# Designing a nanobody against an EthD domain-containing protein

The target is an EthD domain-containing protein from Actinomycetes.

Target sequence: MARAQLIAYVSPSSPQQEEAFNQWYDEVHIPQVVERIPGVVGGNRFRLATAQLVSAAELPARRYLAVYELDTDDLQSLANRLAEALGDGTLDITDAIDMTDQAPVLHFYEPV

Its binding site consists largely of loops and a neighbouring helix, mixing hydrophobic side chains with acidic ones and exposed backbone. The binder is a 117-residue nanobody.

Starting sequence: QVQLVESGGGLVQAGDSLRLSCAASGRTRGVIDMGWFRQAPGKERERVASILFFIGLPDYADSVKGRFTISRDNAKRTLYLQMNTLKPEDTAVYYCAAMDYRRRVYWGQGTQVTVSS

Co-folded model of the target and the binder:
Amino acid sequence: MARAQLIAYVSPSSPQQEEAFNQWYDEVHIPQVVERIPGVVGGNRFRLATAQLVSAAELPARRYLAVYELDTDDLQSLANRLAEALGDGTLDITDAIDMTDQAPVLHFYEPV
Amino acid sequence: QVQLVESGGGLVQAGDSLRLSCAASGRTRGVIDMGWFRQAPGKERERVASILFFIGLPDYADSVKGRFTISRDNAKRTLYLQMNTLKPEDTAVYYCAAMDYRRRVYWGQGTQVTVSS
């Protein structure tokens, strides 16, 4: 069965927090999501590359991307569980993520 | 470290609408959840609606679903509650609450909403 994906566009809260943001994301956040959210089977992170086909004005403002691979029979139930986990302390949060100006954008994609 | 100031309460008739506002100031960058609570005289404070403030995902108490809408304006650091089709049982002091990334909870002073029949 082809897997669905959760795409998260995120930014560090400041240039000074960028190292802490990357370390927390790699060492804490992705492991917690994979371990604690049923149906999440893995995650990988990417940074916006300097290689592009378009001008800077057409690029996303959020410079980091997390891609989670999902194996679930009910994608909306997984989404609801993730939302609960973000709010109830199941997943740790850090002040190294921008939560205001470039707040996280989370989108789910299903196989075509 | 987060100050919350509610506004928009008042006296209205059943069936009317009101829009509450909550302005947040101070160290708002770490706020992860915001919500509206209400307390009628002689009753316990109850949750009305909440939103994961950083991604905008709302949740509502059953008693207000379809009538109330919570929303945010990140630029103004402001939370709203649009209350439509008001009923006398909605009469209460409405409180804004915020929670930061360390799970500390901050409360406003409240704004009175009174719905006459």

Every structure and binding outcome here is a computational prediction, not a measurement. Numbering is sequential along each chain rather than following an antibody scheme, and residues are the binder's unless marked as the target's. Each step modifies the baseline, the best design so far.

## Step 1: R29L

Problem: What does leucine do in place of CDR1's Arg29?

Solution: Predicted affinity falls sharply. Arg29 hydrogen-bonds to the backbone of target Ser13, and the variant has no reliable binding pose. Leucine's side chain cannot make that bond, a likely reason.

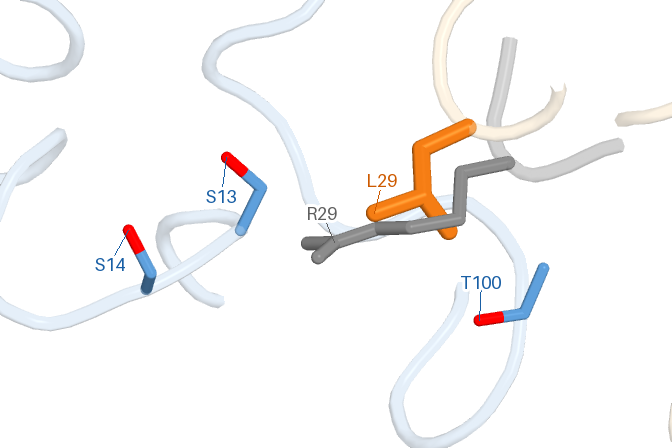
R29L near target Ser13, Ser14 and Thr100, with the old side chain gray, the new one orange and target residues blue. In every panel, a dashed line is a polar contact in that particular model; the text goes by what most predictions agree on, which may be fewer bonds.

## Step 2: F54L

Problem: How does leucine compare with Phe54 in CDR2?

Solution: Predicted affinity rises, making this the baseline. Leu54 keeps the packing on target Leu86, Met99 and Pro104 and adds target Ile93 and Ile97. Framework Arg72 and Asn74 gain hydrogen bonds to the backbone of target Met99 and Thr100, respectively. The binder apparently settles more fully against this hydrophobic patch.

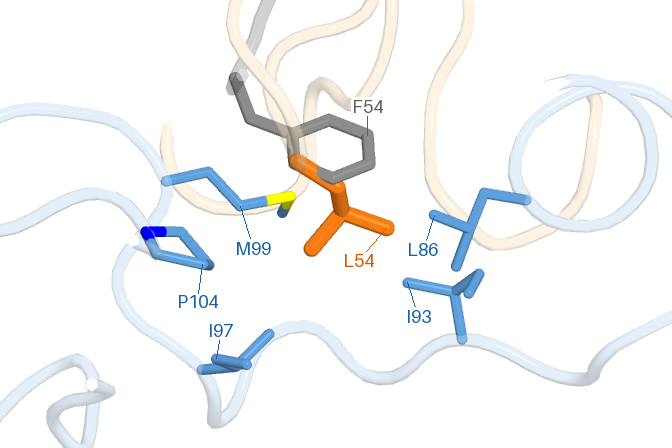
F54L among target Leu86, Ile93, Ile97, Met99 and Pro104.

## Step 3: R29H+L57I+Y101H

Problem: What follows from one substitution in each CDR?

Solution: Predicted affinity falls. His29 rests on target Asp95 instead of target Ser13, Ile57 loses a faint contact with target Ala83, and Leu54 leaves target Ile97. His101 preserves tyrosine's contacts. No single cause is isolated.

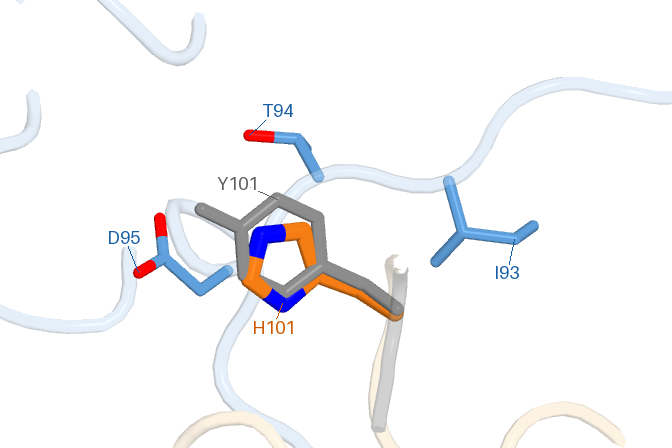
Y101H beside target Ile93, Thr94 and Asp95.

## Step 4: F53L+L57F+R103N

Problem: What if two CDR2 hydrophobes trade identities and CDR3's Arg103 becomes asparagine?

Solution: A steep fall in predicted affinity follows, with no dependable pose. In the baseline, Phe53 lies against target Met99, Leu57 grazes target Ala83, and Arg103 hydrogen-bonds to the backbone of target Gly87. Asparagine may be too short for that bond, though any of the three could be responsible.

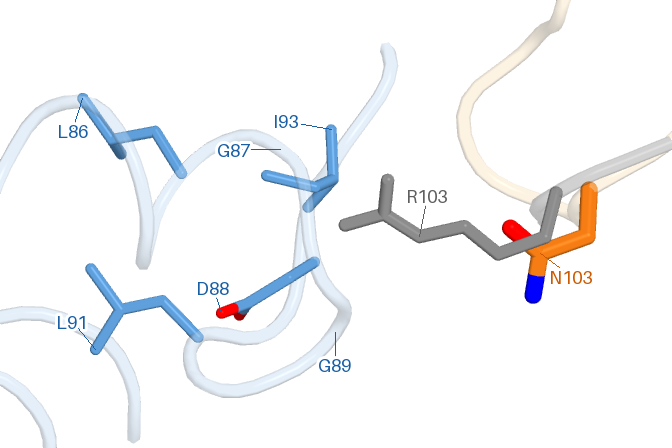
R103N near target Leu86, Gly87, Asp88 and Gly89.

## Step 5: F53Y

Problem: What does a hydroxyl on CDR2's Phe53 do?

Solution: It makes predicted affinity fall. Packing on target Met99 dwindles to light contact with it and target Ala103, and Arg72 loses its backbone bond. The polar group may disturb the fit against methionine.

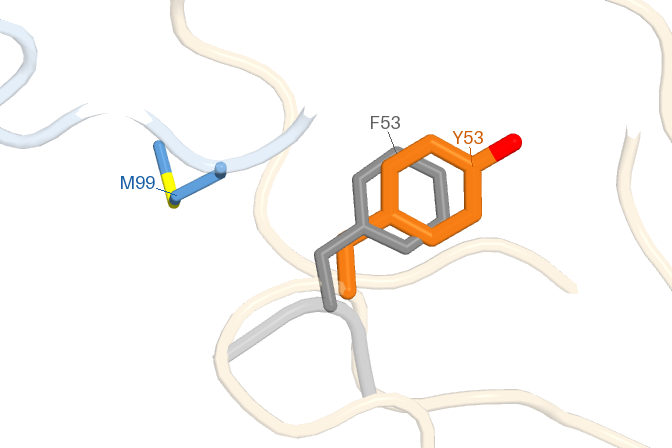
F53Y beside target Met99.

## Step 6: V31I+L54F+V105I

Problem: How does restoring Phe54 fare alongside isoleucines in CDR1 and CDR3?

Solution: Predicted affinity falls a long way. Phe54 misses target Ile93 and Ile97, while Ile32 and Arg72 both lose target Met99. Position 31 still only brushes that methionine, and 105 stays off the target. Reversing step 2 plausibly contributes.

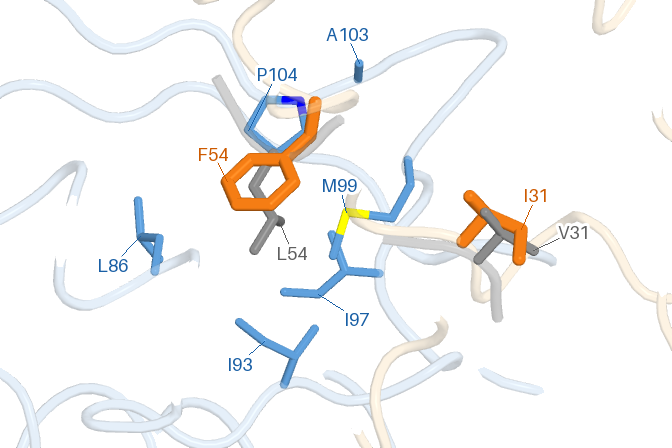
L54F and V31I with target Leu86, Ile93, Ile97, Met99 and Pro104.

## Step 7: Y101V

Problem: How does valine compare with CDR3's Tyr101?

Solution: Predicted affinity holds about level, so the baseline stays. Valine covers the same target residues, Ile93, Thr94 and Asp95, and Ile32 gains contact with target Ile93. The aromatic ring appears dispensable.

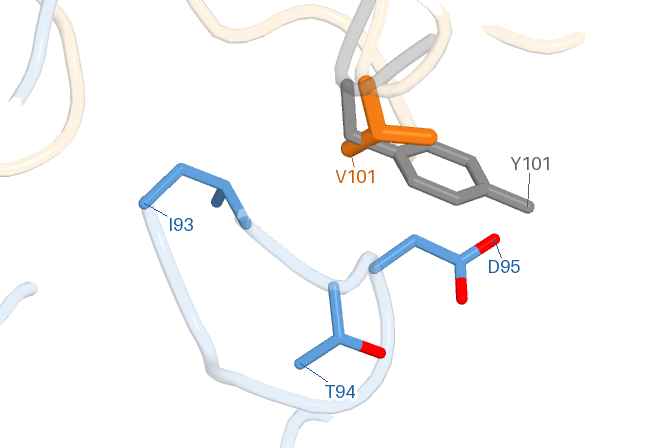
Y101V against target Ile93, Thr94 and Asp95.

## Step 8: R29I+V31I+I55L

Problem: What comes of two CDR1 isoleucines and a CDR2 leucine?

Solution: Predicted affinity falls heavily, and no credible pose emerges. The substitutions replace Arg29, which contacts target Ser13, the peripheral Val31, and Ile55, which packs on target Ala83 and Leu106. A hydrophobe at 29 echoes step 1, but its share is unknown.

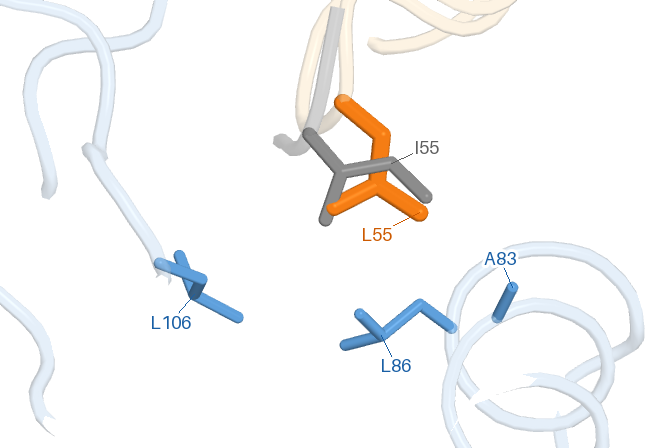
I55L near target Ala83, Leu86 and Leu106.

## Step 9: L54F+M99R+Y101V

Problem: What happens when Phe54 accompanies arginine and valine in CDR3?

Solution: Predicted affinity rises, and all three substitutions enter the baseline. Arg99 hydrogen-bonds to the backbone of target Gly87, which the binder's methionine only grazed. Val101 keeps tyrosine's contacts, and Arg27 gains a salt bridge to target Asp95. Phe54 now reaches all five of leucine's partners, so its fit seems to depend on context. The new polar bonds may explain the gain, but no substitution earns sole credit.

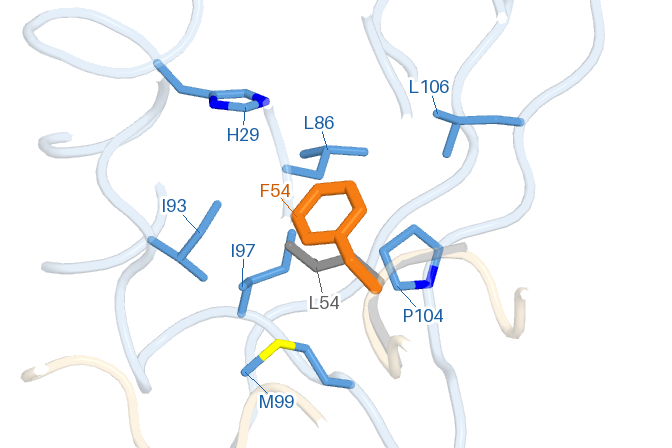
L54F among target Leu86, Ile93, Ile97, Met99 and Pro104.

## Step 10: D33T+F53R+V101Y

Problem: What results from threonine in CDR1, arginine in CDR2 and tyrosine in CDR3?

Solution: Predicted affinity falls steeply. The pose shifts, breaking Arg27's salt bridge and moving Arg29 from target Ser13 to target Thr100. Arg53, like phenylalanine, makes only light contact. Thr33 gains a hydrogen bond to target Gly87's backbone and Tyr101 one to target Asp95, so added bonds alone do not ensure improvement.

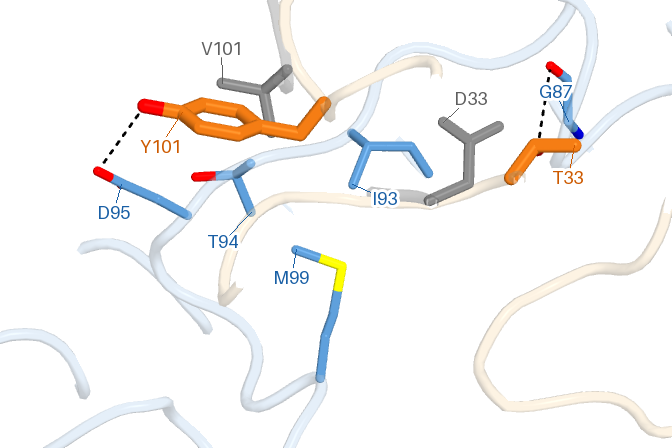
V101Y and D33T with target Gly87, Ile93, Thr94 and Asp95.

## Step 11: R29Y+I55F+R103Q

Problem: How do aromatics in CDR1 and CDR2 fare with glutamine in CDR3?

Solution: The fall in predicted affinity is large, and the binder cannot be placed reliably. Three contacts are at stake: Arg29 with target Ser13, Ile55 with target Ala83 and Leu106, and Arg103 with target Gly87. Their contributions cannot be separated.

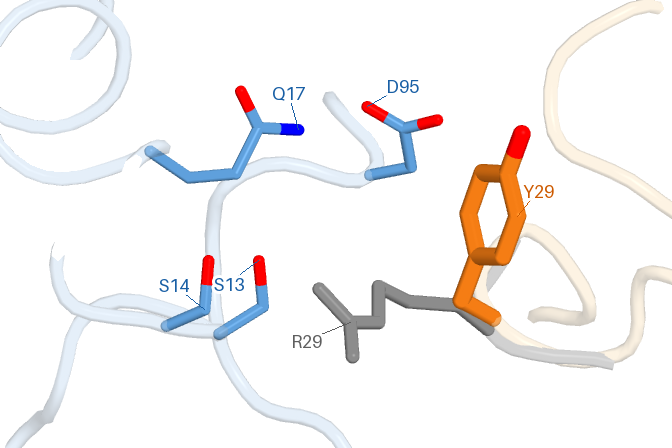
R29Y laid onto the earlier design's pose, near target Ser13, Ser14, Gln17 and Asp95.

## Step 12: F54Q+L57K+V101Y

Problem: What do two polar CDR2 residues do alongside Tyr101?

Solution: Predicted affinity falls far below the baseline. Gln54 loses target Ile93 and Ile97, Lys57 leaves target Ala83, and Arg27's salt bridge disappears. An amide probably suits the hydrophobic patch poorly.

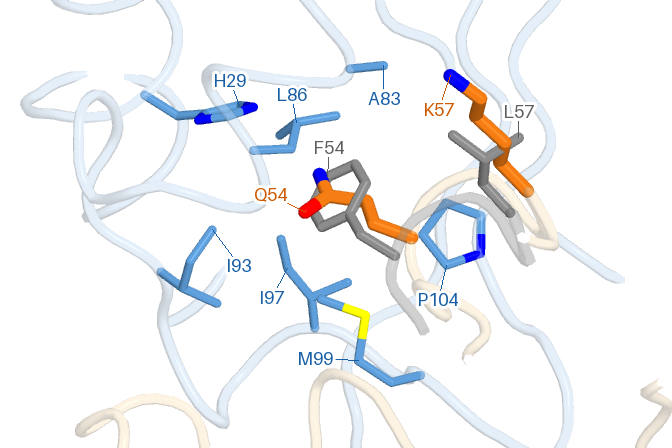
F54Q and L57K with target Ala83, Leu86, Ile93, Ile97 and Met99.

## Step 13: R29W+F54Y+V101L

Problem: What follows from tryptophan in CDR1, tyrosine in CDR2 and leucine in CDR3?

Solution: Predicted affinity falls sharply. Tyr54 keeps phenylalanine's contacts and hydrogen-bonds to target His29, and Leu101 keeps valine's. However, Trp29 trades target Ser13 for target Asp95, Arg27 loses its salt bridge, and Ile32 leaves target Ile93 and Met99. A loosened CDR1 may outweigh the new bond.

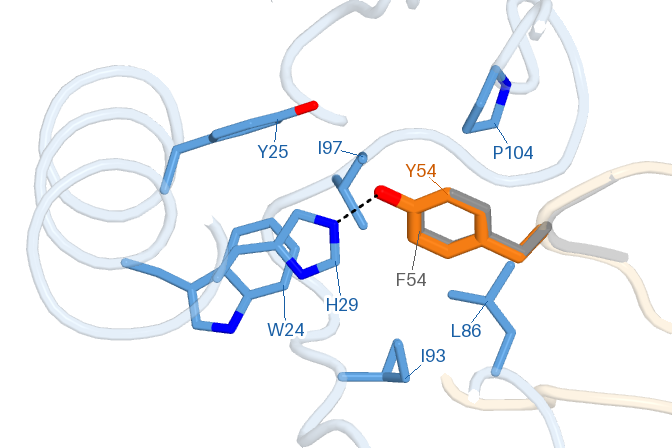
F54Y near target Trp24, Tyr25, His29 and Leu86.

## Step 14: L52T

Problem: How does threonine serve in place of CDR2's Leu52?

Solution: Predicted affinity falls drastically, leaving no trustworthy pose. Leu52 packs on Leu86 and Gly87 of the target's helix. The shorter, more polar threonine probably cannot supply that hydrophobic fit.

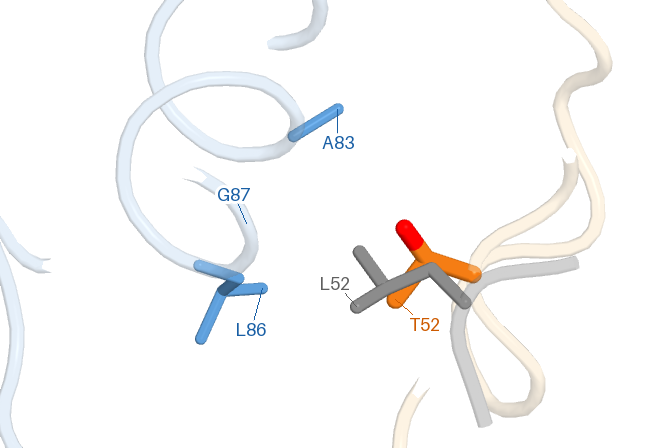
L52T beside target Ala83, Leu86 and Gly87.

## Step 15: V31I+P58K+V105I

Problem: What do isoleucines in CDR1 and CDR3 do with lysine in CDR2?

Solution: Predicted affinity rises, and this becomes the baseline. Position 31 still just brushes target Met99, while 58 and 105 make no lasting target contact. The contacts do not explain the gain. Both isoleucines also appear in step 6, underlining how much the surrounding sequence can matter.

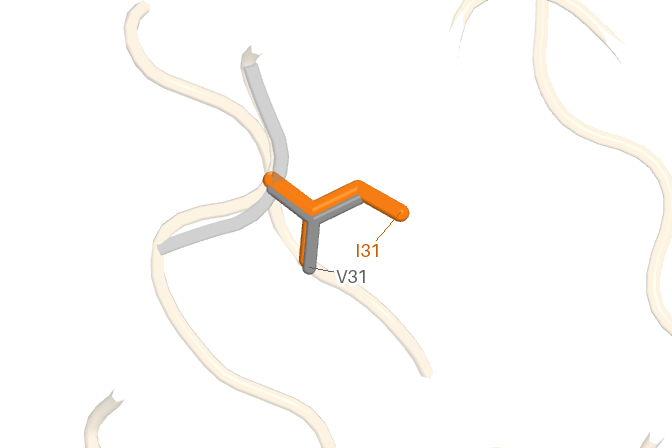
V31I, with no target residue close enough to be drawn.

## Step 16: V101L

Problem: What does one more carbon do at CDR3 position 101?

Solution: Predicted affinity falls. Leucine adds target Asp95 to valine's contacts with target Ile93 and Thr94, but Ile32 loses target Ile93 and Met99, as in step 13. Since the larger tyrosine matches valine in step 7, shape is a likelier cause than size.

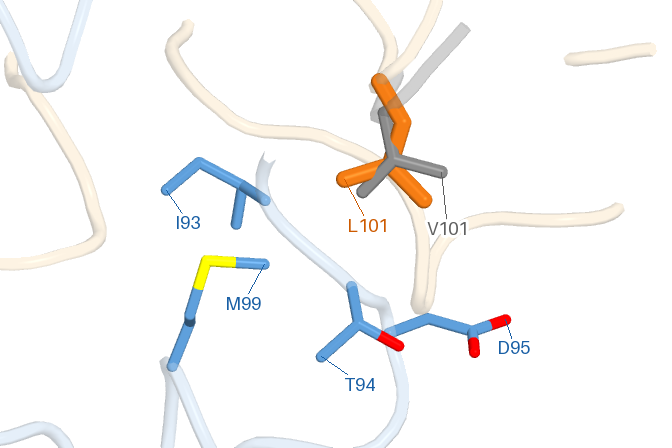
V101L near target Ile93, Thr94, Asp95 and Met99.

## Step 17: L52Y+F54Y+V101L

Problem: How do two CDR2 tyrosines fare with Leu101?

Solution: Predicted affinity falls by a wide margin. Tyr52 loses leucine's hold on the helix, Tyr54 bonds to target His29 but leaves target Ile93, and Leu101 again reaches target Asp95. Leu101 is unfavorable alone, and the lost packing at 52 plausibly adds to the cost.

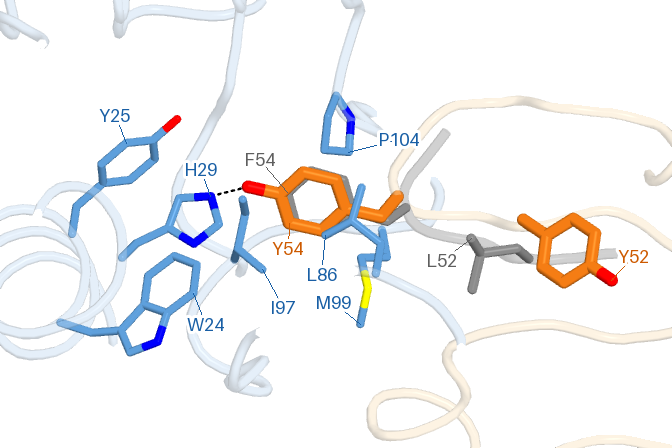
F54Y and L52Y with target Trp24, His29, Leu86 and Ile97.

## Step 18: G30S+F54I+R99Y

Problem: What comes of serine in CDR1, isoleucine in CDR2 and tyrosine in CDR3?

Solution: Predicted affinity falls. Ser30 gains a hydrogen bond to target Asp95, but Ile54 misses target Ile97 and Tyr99 gives up arginine's bond to target Gly87. These losses may outweigh the gain.

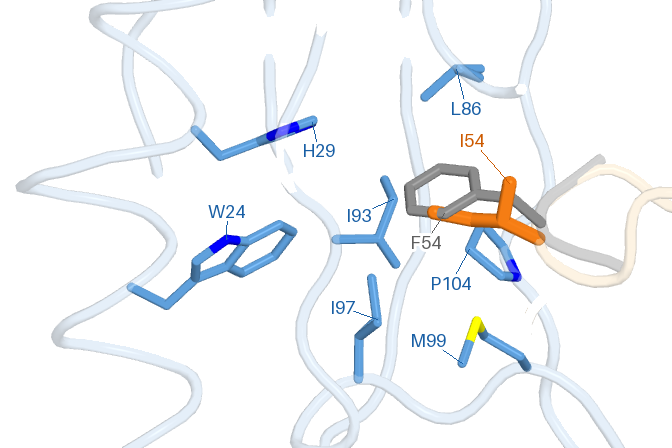
F54I among target Leu86, Ile93, Ile97, Met99 and Pro104.

## The resulting design: V31I+P58K+M99R+Y101V+V105I

The best design is that of step 15, with a confidently modelled interface and predicted affinity far above the start.

Final sequence: QVQLVESGGGLVQAGDSLRLSCAASGRTRGIIDMGWFRQAPGKERERVASILFFIGLKDYADSVKGRFTISRDNAKRTLYLQMNTLKPEDTAVYYCAARDVRRRIYWGQGTQVTVSS

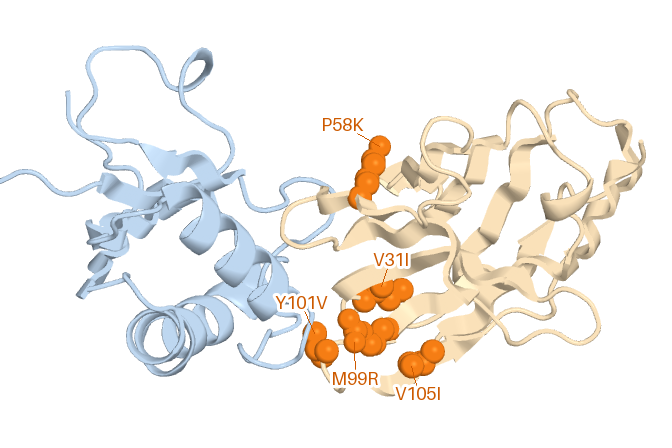
The whole final complex, with the target pale blue, the binder pale orange and side chains that differ from the start as orange spheres.

## What the target wants

The predictions favor a hydrophobic core in CDR2. Phenylalanine or leucine at 54, depending on context, covers target Leu86, Ile93, Ile97, Met99 and Pro104. Leu52 and Ile55 pack on the target's helix, CDR1's Ile32 meets target Ile93 and Met99, and valine or tyrosine at 101 lies along target Ile93 and Thr94.

Around this core, they favor long hydrogen-bond donors. Arg29 contacts target Ser13 and, in the final model, forms a salt bridge with target Asp95. Arg99 and Arg103 bond to the backbone of target Gly87, while framework Arg72 and Asn74 bond to that of target Met99 and Thr100.

Single substitutions argue against leucine at 29 or 101, threonine at 52 and tyrosine at 53. Combined substitutions suggest, less firmly, avoiding other replacements of Arg29, Leu52, Ile55 or Arg103, polar residues at 54, and new hydrogen bonds that come at the expense of existing packing.